Changing a minibinder against an IS110 family transposase

The target is an IS110 family transposase from Gammaproteobacteria, possibly one domain of it.

Target sequence: MSKRKFRSTALQDVDWTNVREKLKNQPVVVAVDVAKIDFYATLMTPDRQMHVILRWKHPLQTRALVETLQAQLAGMNFVVVMEPTGTYGDPLLDLLHQARIPVYRAAPNRTNKAAELYDGVPSMHDAKACYVIGRLHRKITPSAGSSRRHSNAS

Starting binder sequence: SREKLQRNMNLGNEIFRFFVERGLRVLIEIEPVGEAESEEEQEYVLYIDLDGLRFSLSEARALMEIVKELEAQ

Computed backbone of the complex, before any changes:
């Protein structure tokens, strides 16, 4: 019973000259519909106008997607919005991370309202902060040539 | 306001790049605050998810500064 008015365009068939003309210098949101294989994305501007609906085969074409976004939207302010469903979106997320493209997710309407209103600075005793610091410390210290060590540090 | 959201997104994007560069899995989460009558009036709050752990925007900023200090030692 779906009434989709817009047709999608395969990634390799998009007329990027026309799309870029419509986007101009506006901020762009690339909204991704995560699935198993048939992924869709739309490019939106702040007025909520959708300028193209593109589709690709995931994961086979996912690197091509990211490379195309980097090439065709070069110099523009854009972010990706996706909702990771299970692990199907992981190859896309990994490539977006490699490209340093910011990835947003709509947070579930749950939640811990106290945490949302609380503007606290994490301490070294915060379990979450300790995990992140510990993760990064192991990556920093593996260099055998490092001359600076703090045996009594914290 | 849209100016506040843009400032917060700029900060979120900076934090995203900082932690991604250091090998963490990062997502920026955006959530509407209440129900505004128009999209222009709709306010949003941002969170930073680091390896599945949720931080407020201010918490993630503070953590980034702590990591920078540790790296400078």
């Amino acid at each position: 019973m779906s009434k989709r008015k817009f047709r999608s365009t395969a990634l390799q068939d998009v007329d990027w000259t026309n799309v870029r003309e419509k986007l101009k210098n506006q901020p762009v949101v690339v909204a991704v519909d995560v699935a198993k294989i048939d992924f869709y994305a739309t490019l939106m501007t702040p007025d909520r106008q959708m300028h193209v609906i593109l589709r690709w085969k995931h994961p086979l074409q996912t690197r091509a997607l990211v490379e195309t976004l980097q090439a065709q939207l070069a110099g523009m302010n854009f972010v990706v919005v996706m909702e990771p469903t299970g692990t199907y979106g992981d190859p896309l997320l990994d490539l977006l991370h490699q490209a340093r493209i910011p990835v947003y997710r709509a947070a579930p309407n749950r939640t811990n309202k106290a945490a949302e209103l609380y503007d606290g600075v994490p301490s070294m005793h915060d379990a979450k902060a300790c995990y992140v610091i510990g993760r990064l410390h192991r990556k920093i210290t593996p260099s055998a040539g490092s001359s600076r060590r703090h045996s009594n540090a914290s | 306001s849209r100016e506040k959201l843009q400032r917060n997104m700029n900060l979120g994007n900076e934090i995203f790049r900082f932690f991604v560069e250091r090998g963490l899995r990062v997502l920026i989460e955006i959530e509407p605050v209440g129900e505004a009558e128009s999209e222009e009036e709709q306010e949003y709050v941002l969170y930073i998810d680091l390896d599945g752990l949720r931080f407020s925007l201010s918490e993630a900023r503070a953590l980034m500064e702590i990591v920078k200090e540790l790296e400078a030692q």

Every structure here is computed, and every verdict on binding comes from a calculation on the modelled interface, not a measurement.

What happens if we make Asn13→Phe in the binder's first helix and Val45→Arg in its second strand?

Prediction: The pair is strongly harmful, and the binder no longer docks reliably. Asn13 lay against target Pro102 and hydrogen-bonded to target Tyr104, a bond that a phenyl ring cannot make. Val45 had no consistent contact with the target, but it could matter to the binder's fold, so either change may be responsible.

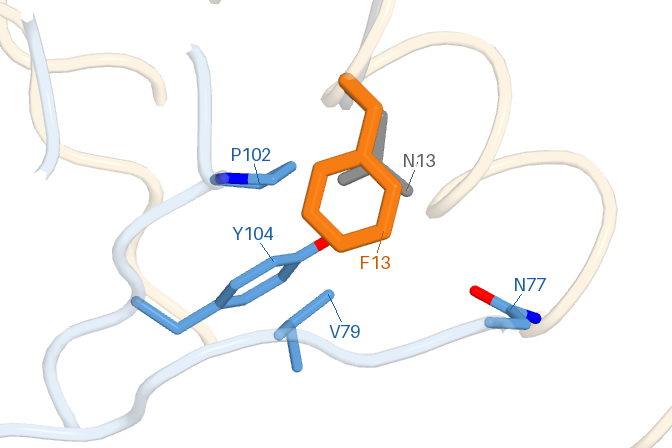
Asn13→Phe, laid onto the earlier pose near target Pro102 and Tyr104, with the old side chain gray, the new one orange and target residues blue. Throughout, dashed lines are the polar contacts of just the one model drawn; the discussion ignores those that don't recur across predictions.

How about Glu59→Ile, in the binder's second helix?

Prediction: This is harmless but brings no gain, so we keep the starting design. Glu59 only grazed target Lys128, and the isoleucine only grazes target His125. Neither side chain seems to contribute much in this design.

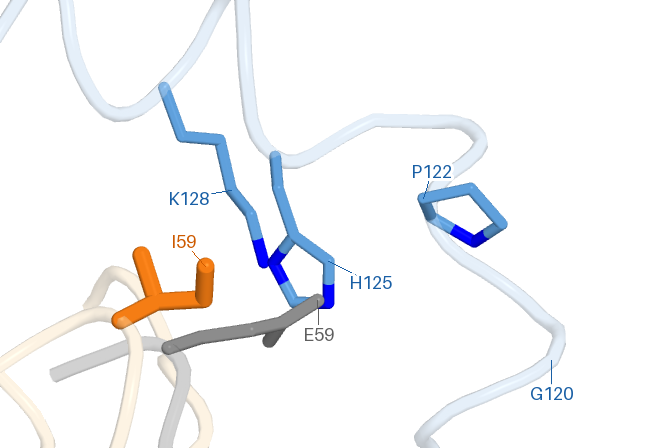
Glu59→Ile, with target His125 and Lys128.

What does Met9→Ile do in the binder's first helix?

Prediction: It destabilizes the complex, and the binder's placement becomes uncertain. Met9 rested against target Tyr104. Isoleucine is also hydrophobic, but it is shorter and branches next to the backbone, so it may fail to reach the ring as flexible methionine does.

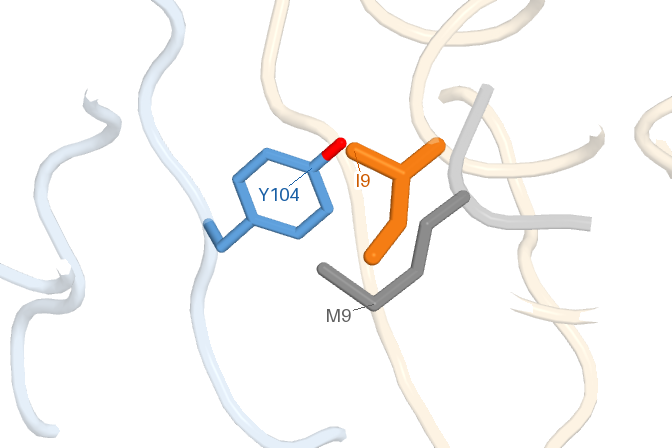
Met9→Ile, with target Tyr104.

Suppose we make Leu24→Phe in the loop after the binder's first helix, and Ile28→Val in its first strand?

Prediction: Together they stabilize the complex, and this becomes the working design. Leu24 touched target Arg135 and Leu136; the larger Phe24 keeps both and also reaches Val132 on the same target helix. Val28, like the isoleucine, forms backbone hydrogen bonds with target Val103 and Arg105 and lies against Tyr104. Broader coverage by the ring is a plausible reason, though the changes are not tested separately.

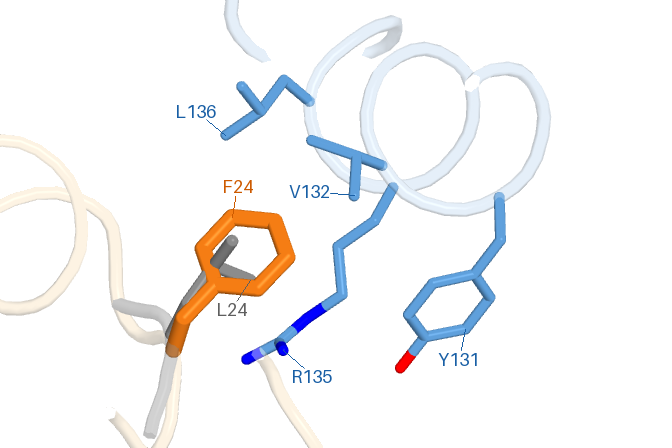
Leu24→Phe, with target Val132, Arg135 and Leu136.

What follows from Gln6→Val in the binder's first helix, with Val28→Asp in its first strand?

Prediction: The complex is severely destabilized, with no dependable binding mode. Gln6 only brushed target Pro27 and Asn77, whereas Val28 paired with the target's strand beside Tyr104. Aspartate is a poor strand former and costly to shield from water, which makes it the likelier culprit.

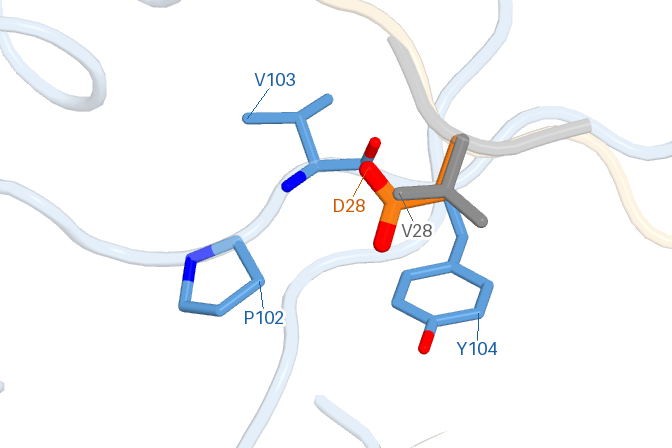
Val28→Asp, laid onto the earlier pose near target Val103 and Tyr104.

And if the binder takes Asn13→Ser in its first helix and Phe24→Leu in the following loop?

Prediction: The combination is harmful. Ser13 preserves the contact with target Pro102 and the hydrogen bond to Tyr104, while Leu24 retains target Arg135 and Leu136 but gives up Val132. This fits the idea that the ring at 24 is useful, without clearing the serine.

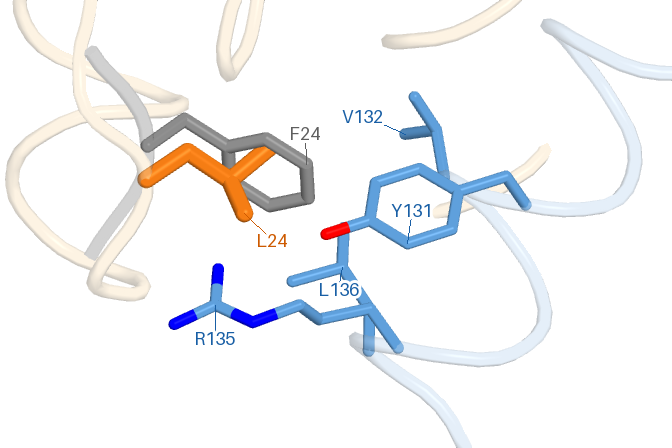
Phe24→Leu, with target Val132, Arg135 and Leu136.

Where do Arg54→Trp, in the binder's third strand, and Leu70→Asp, in its second helix, take us?

Prediction: They are very harmful, leaving no trustworthy model of the complex. Arg54 bonded to target Lys128 through its backbone, which tryptophan could in principle also do. Leu70 lay against target Ile140, and a charge would suit that hydrophobic contact poorly. The bulk of tryptophan may also play a part.

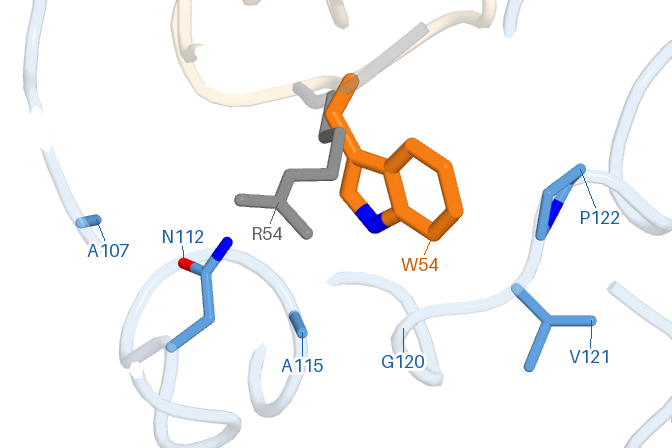
Arg54→Trp, with target Ala107, Asn112, Ala115 and Pro122.

What would you expect of Met9→Phe in the binder's first helix?

Prediction: It sharply destabilizes the complex, and docking becomes unreliable. Met9 had both a close contact and a backbone hydrogen bond with target Tyr104. A rigid ring may adapt to this spot less readily than methionine, although no specific clash can be identified.

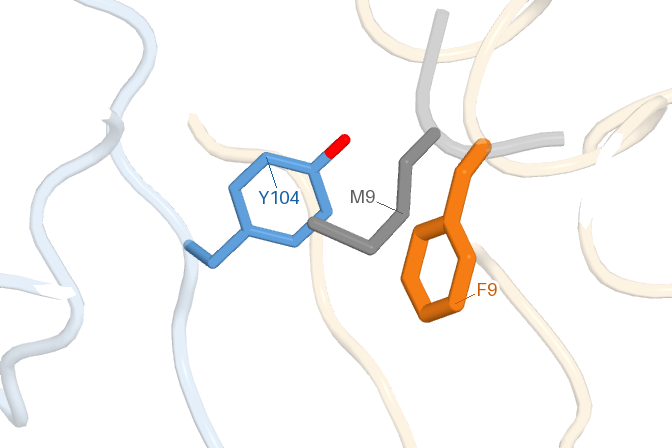
Met9→Phe, with target Tyr104.

How does the binder fare with Phe16→Val in its first helix and Gln73→His at its C-terminus?

Prediction: Great harm is done, and no convincing placement emerges. Phe16 spread across target His97, Ile101, Pro102 and Val103, where a helix turns into a strand, and valine is probably too small to cover that surface. Gln73 made no lasting target contact, so suspicion falls mainly on position 16.

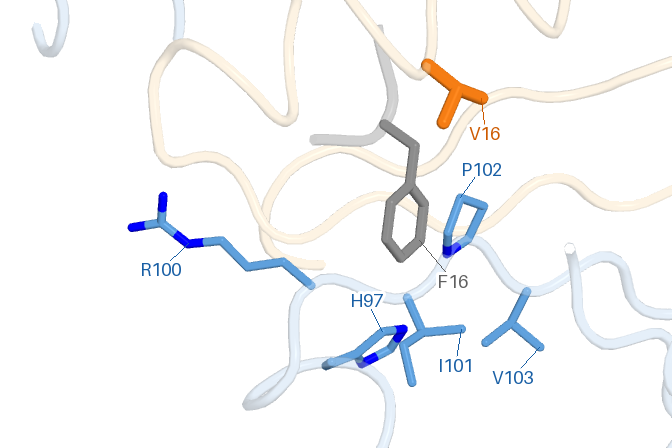
Phe16→Val, with target His97, Ile101, Pro102 and Val103.

What about Leu63→His, in the binder's second helix?

Prediction: This one change is strongly harmful, and the binding mode is left in doubt. Leu63 sat against target Ala129, Val132 and Ile133. That patch is nonpolar, and its side chains offer no hydrogen-bonding partners to histidine's ring nitrogens, which likely explains the loss.

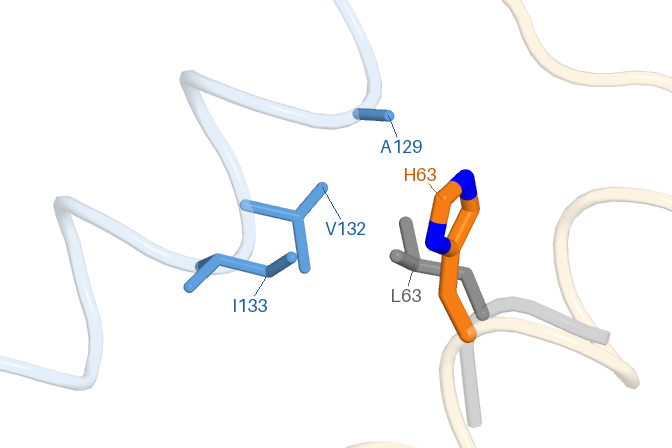
Leu63→His, with target Ala129, Val132 and Ile133.

What comes of Glu21→Asp in the binder's first helix, with Leu27→Ile in its first strand?

Prediction: The pair is helpful, and both changes enter the working design. Glu21 hardly reached target Arg100, but Asp21 lies against it and forms a salt bridge. Leu27 touched target Pro84, Val103 and Arg105, while Ile27 touches Tyr104 and Arg105. The new charge pair may help, as may isoleucine's preference for strands, and we cannot divide the credit.

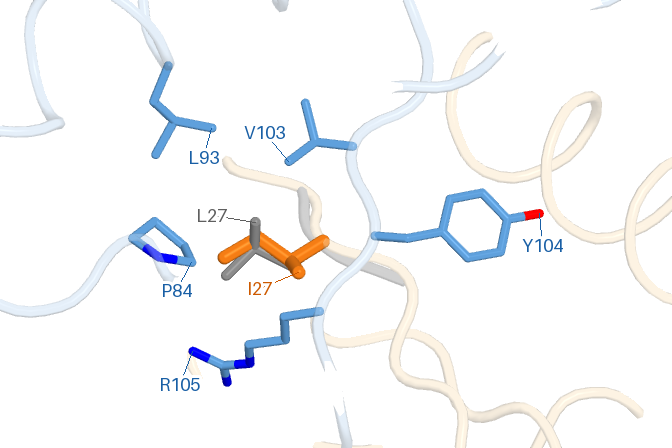
Leu27→Ile, with target Pro84, Val103, Tyr104 and Arg105.

Now, what of Gly12→Ile in the binder's first helix and Glu59→Asp in its second?

Prediction: A large destabilization results, with no reliable docking. Gly12 had no regular target contact, and Glu59 only skimmed target Lys128, so lost contacts do not explain it. Since position 59 has already tolerated isoleucine, one guess is that a bulky side chain at 12 crowds the binder's own structure.

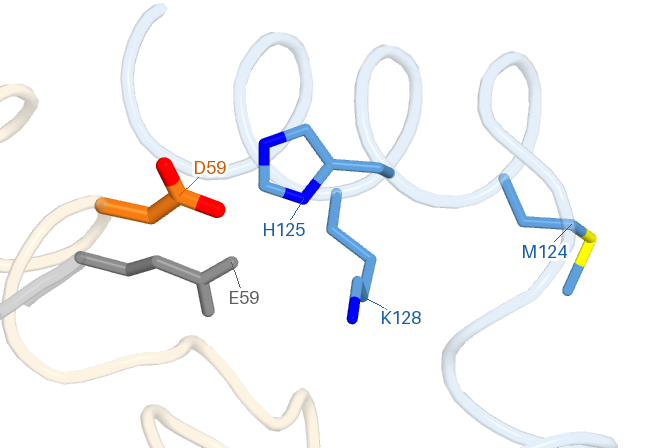
Glu59→Asp, with target Met124, His125 and Lys128.

What is the effect of Glu29→Ile, in the binder's first strand?

Prediction: It is harmless, with no clear benefit, and Glu29 stays. The glutamate touched target Ala107 and formed a salt bridge with Arg105. Ile29 touches only Arg105, and binder Asp49 loses its own bridge to that arginine too. Perhaps the bridges are worth little, or a good strand former makes up for them.

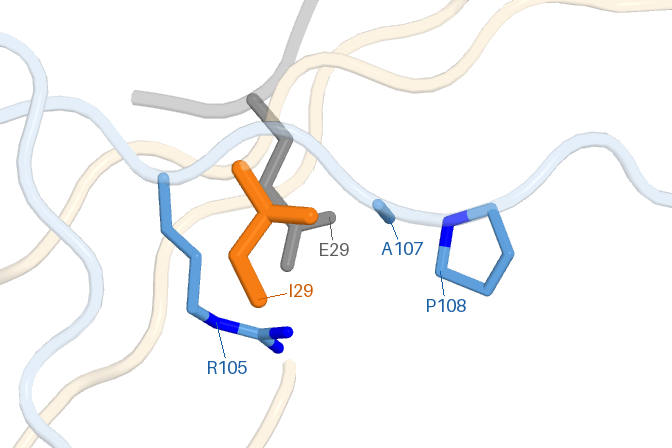
Glu29→Ile, with target Arg105 and Ala107.

And Glu29→Arg together with Asp49→Glu, on the binder's first and second strands?

Prediction: These greatly destabilize the complex, and the binder finds no settled position. Both original residues formed salt bridges with target Arg105. Doing without the bridges was tolerated, but Arg29 would put a positive charge next to another, which may be worse. The longer Glu49 could also contribute.

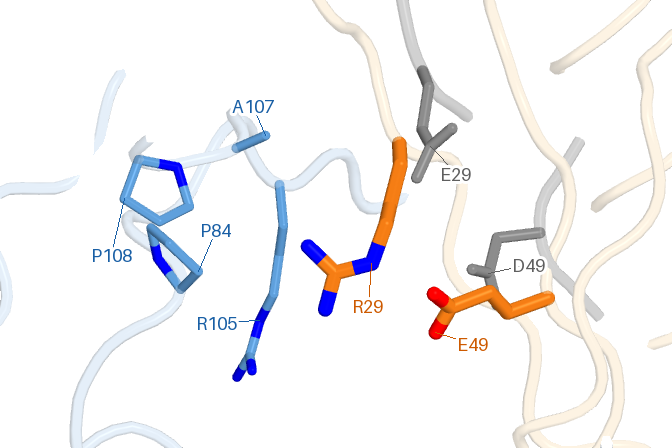
Glu29→Arg and Asp49→Glu, with target Arg105 and Ala107.

What does Val26→Pro do, in the loop leading into the binder's first strand?

Prediction: It stabilizes the complex and joins the working design. Pro26 keeps the backbone hydrogen bond that valine made to target His97, and elsewhere binder Glu59 now forms a salt bridge with target Lys128. The local contact is unchanged, so proline may act by holding the loop in a shape suited to binding.

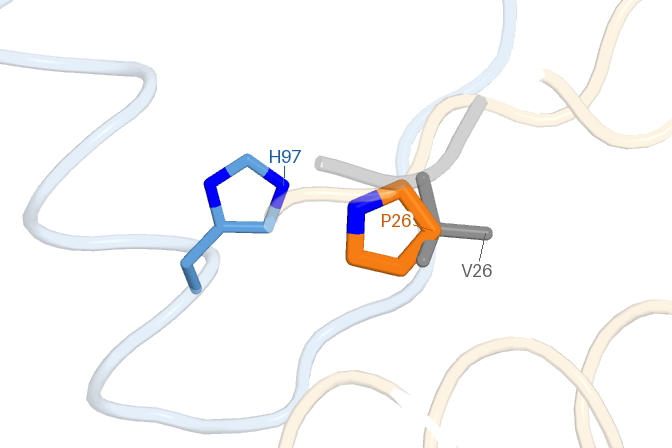
Val26→Pro, with target His97.

Suppose the binder returns to two earlier residues, with Asp21→Glu in the first helix and Phe24→Leu in the loop?

Prediction: The reversal is harmful. Glu21 now maintains the salt bridge to target Arg100, but Leu24 again loses target Val132, and binder Gly23 loses its backbone bond to target Arg135. Both trials that restore leucine do worse, which points toward the ring at 24, though each includes a second change.

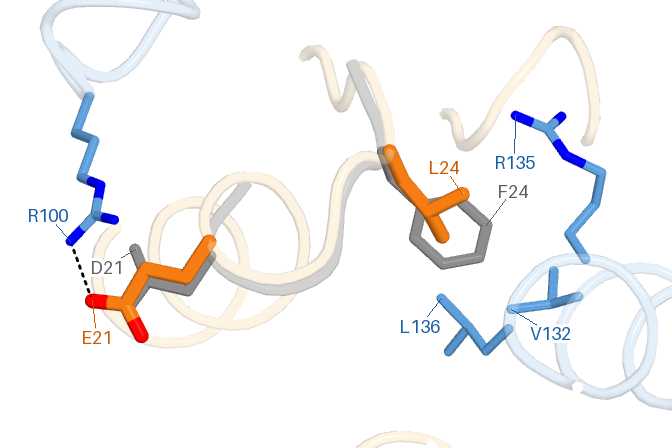
Phe24→Leu and Asp21→Glu, with target Arg100, Val132, Arg135 and Leu136.

What if we try Arg17→His in the binder's first helix and Glu59→Leu in its second?

Prediction: The two are severely harmful, and the binder shifts on the target. His17 keeps the hydrogen bond to the backbone of target Arg100 and the contact with Pro102, but no longer lies along Arg100 as arginine did despite their like charges. Leu59 loses the salt bridge to target Lys128 and finds no steady partner. Weakening two separate sites may be what lets the binder move.

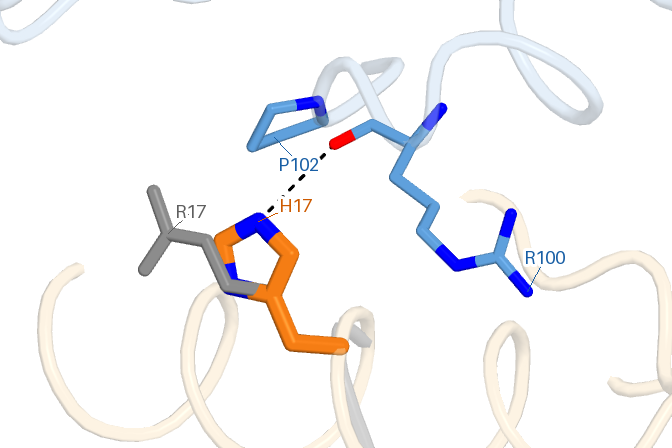
Arg17→His, with the old binder laid onto the new pose near target Arg100 and Pro102.

How do Met9→Phe in the binder's first helix and Glu59→Asn in its second play out?

Prediction: They destabilize the complex. This time Phe9 is accommodated, keeping the contact and backbone bond with target Tyr104, but it misses target Val79, which methionine reaches in the working design. Neutral Asn59 trades the salt bridge to target Lys128 for glancing contact with Val121 and Pro122. Either loss could matter.

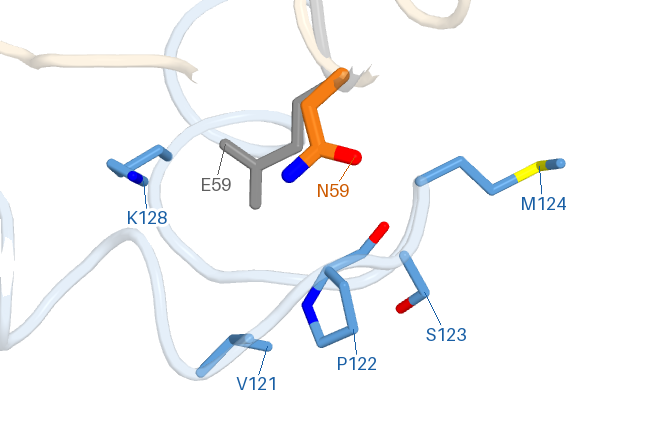
Glu59→Asn, with target Val121, Pro122 and Lys128.

What happens with Met9→Leu and Phe16→Tyr, both in the binder's first helix?

Prediction: The pair is strongly harmful. Leu9 holds on to target Tyr104 but loses Val79. Tyr16 keeps phenylalanine's contacts and adds a hydrogen bond to the backbone of target Ile101. These modest differences do not readily explain so large a drop, though the hydroxyl may cost more to bury than its bond repays.

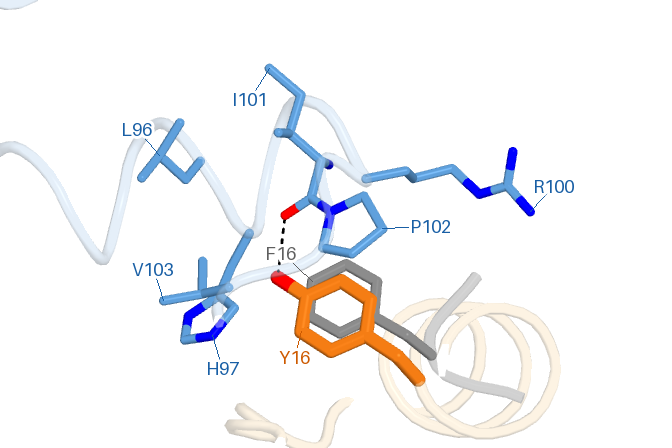
Phe16→Tyr, with target His97, Ile101, Pro102 and Val103.

The best design overall carries Glu21→Asp, Leu24→Phe, Val26→Pro, Leu27→Ile and Ile28→Val. It is predicted to bind far better than the start, and its interface is modelled with confidence.

Final binder sequence: SREKLQRNMNLGNEIFRFFVDRGFRPIVEIEPVGEAESEEEQEYVLYIDLDGLRFSLSEARALMEIVKELEAQ

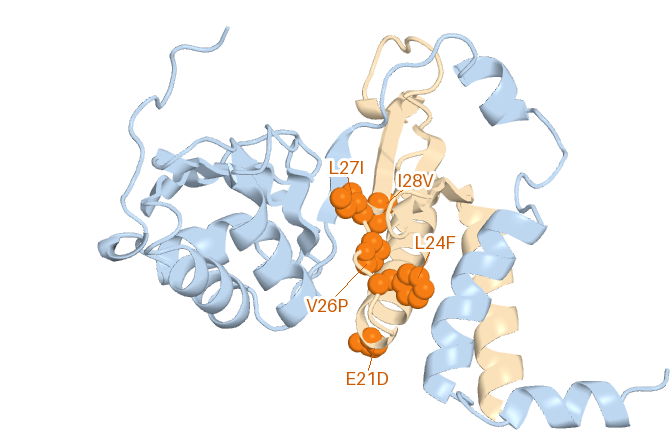
The whole final complex, with the target pale blue, the binder pale orange and the side chains that differ from the start as orange spheres.

So what does this target want from a binder? The predictions favor a strand whose positions 28 and 30 pair through the backbone with target Val103, Arg105 and Ala107. Branched hydrophobic residues suit binder positions 27 and 28, and proline suits the loop position just before them.

On the binder's first helix, they favor flexible methionine at 9 against target Val79 and Tyr104, a small hydrogen-bonding residue at 13, and phenylalanine at 16 over target His97 and Ile101 to Val103. Binder Arg17 and an acid at 21 flank target Arg100. The target helix bearing Val132 and Leu136 is best met with hydrophobic binder residues, notably phenylalanine at 24 and leucine at 63. Glutamate at binder position 59 pairs with target Lys128 in the best design, while the acid at 29 appears optional.

The clearest things to avoid, on these predictions, are isoleucine or phenylalanine at binder position 9 and histidine at 63. Paired changes also argue, less directly, against aspartate at 28 or 70, arginine at 29, bulk at 12 or 13, and a smaller or more polar side chain at 16.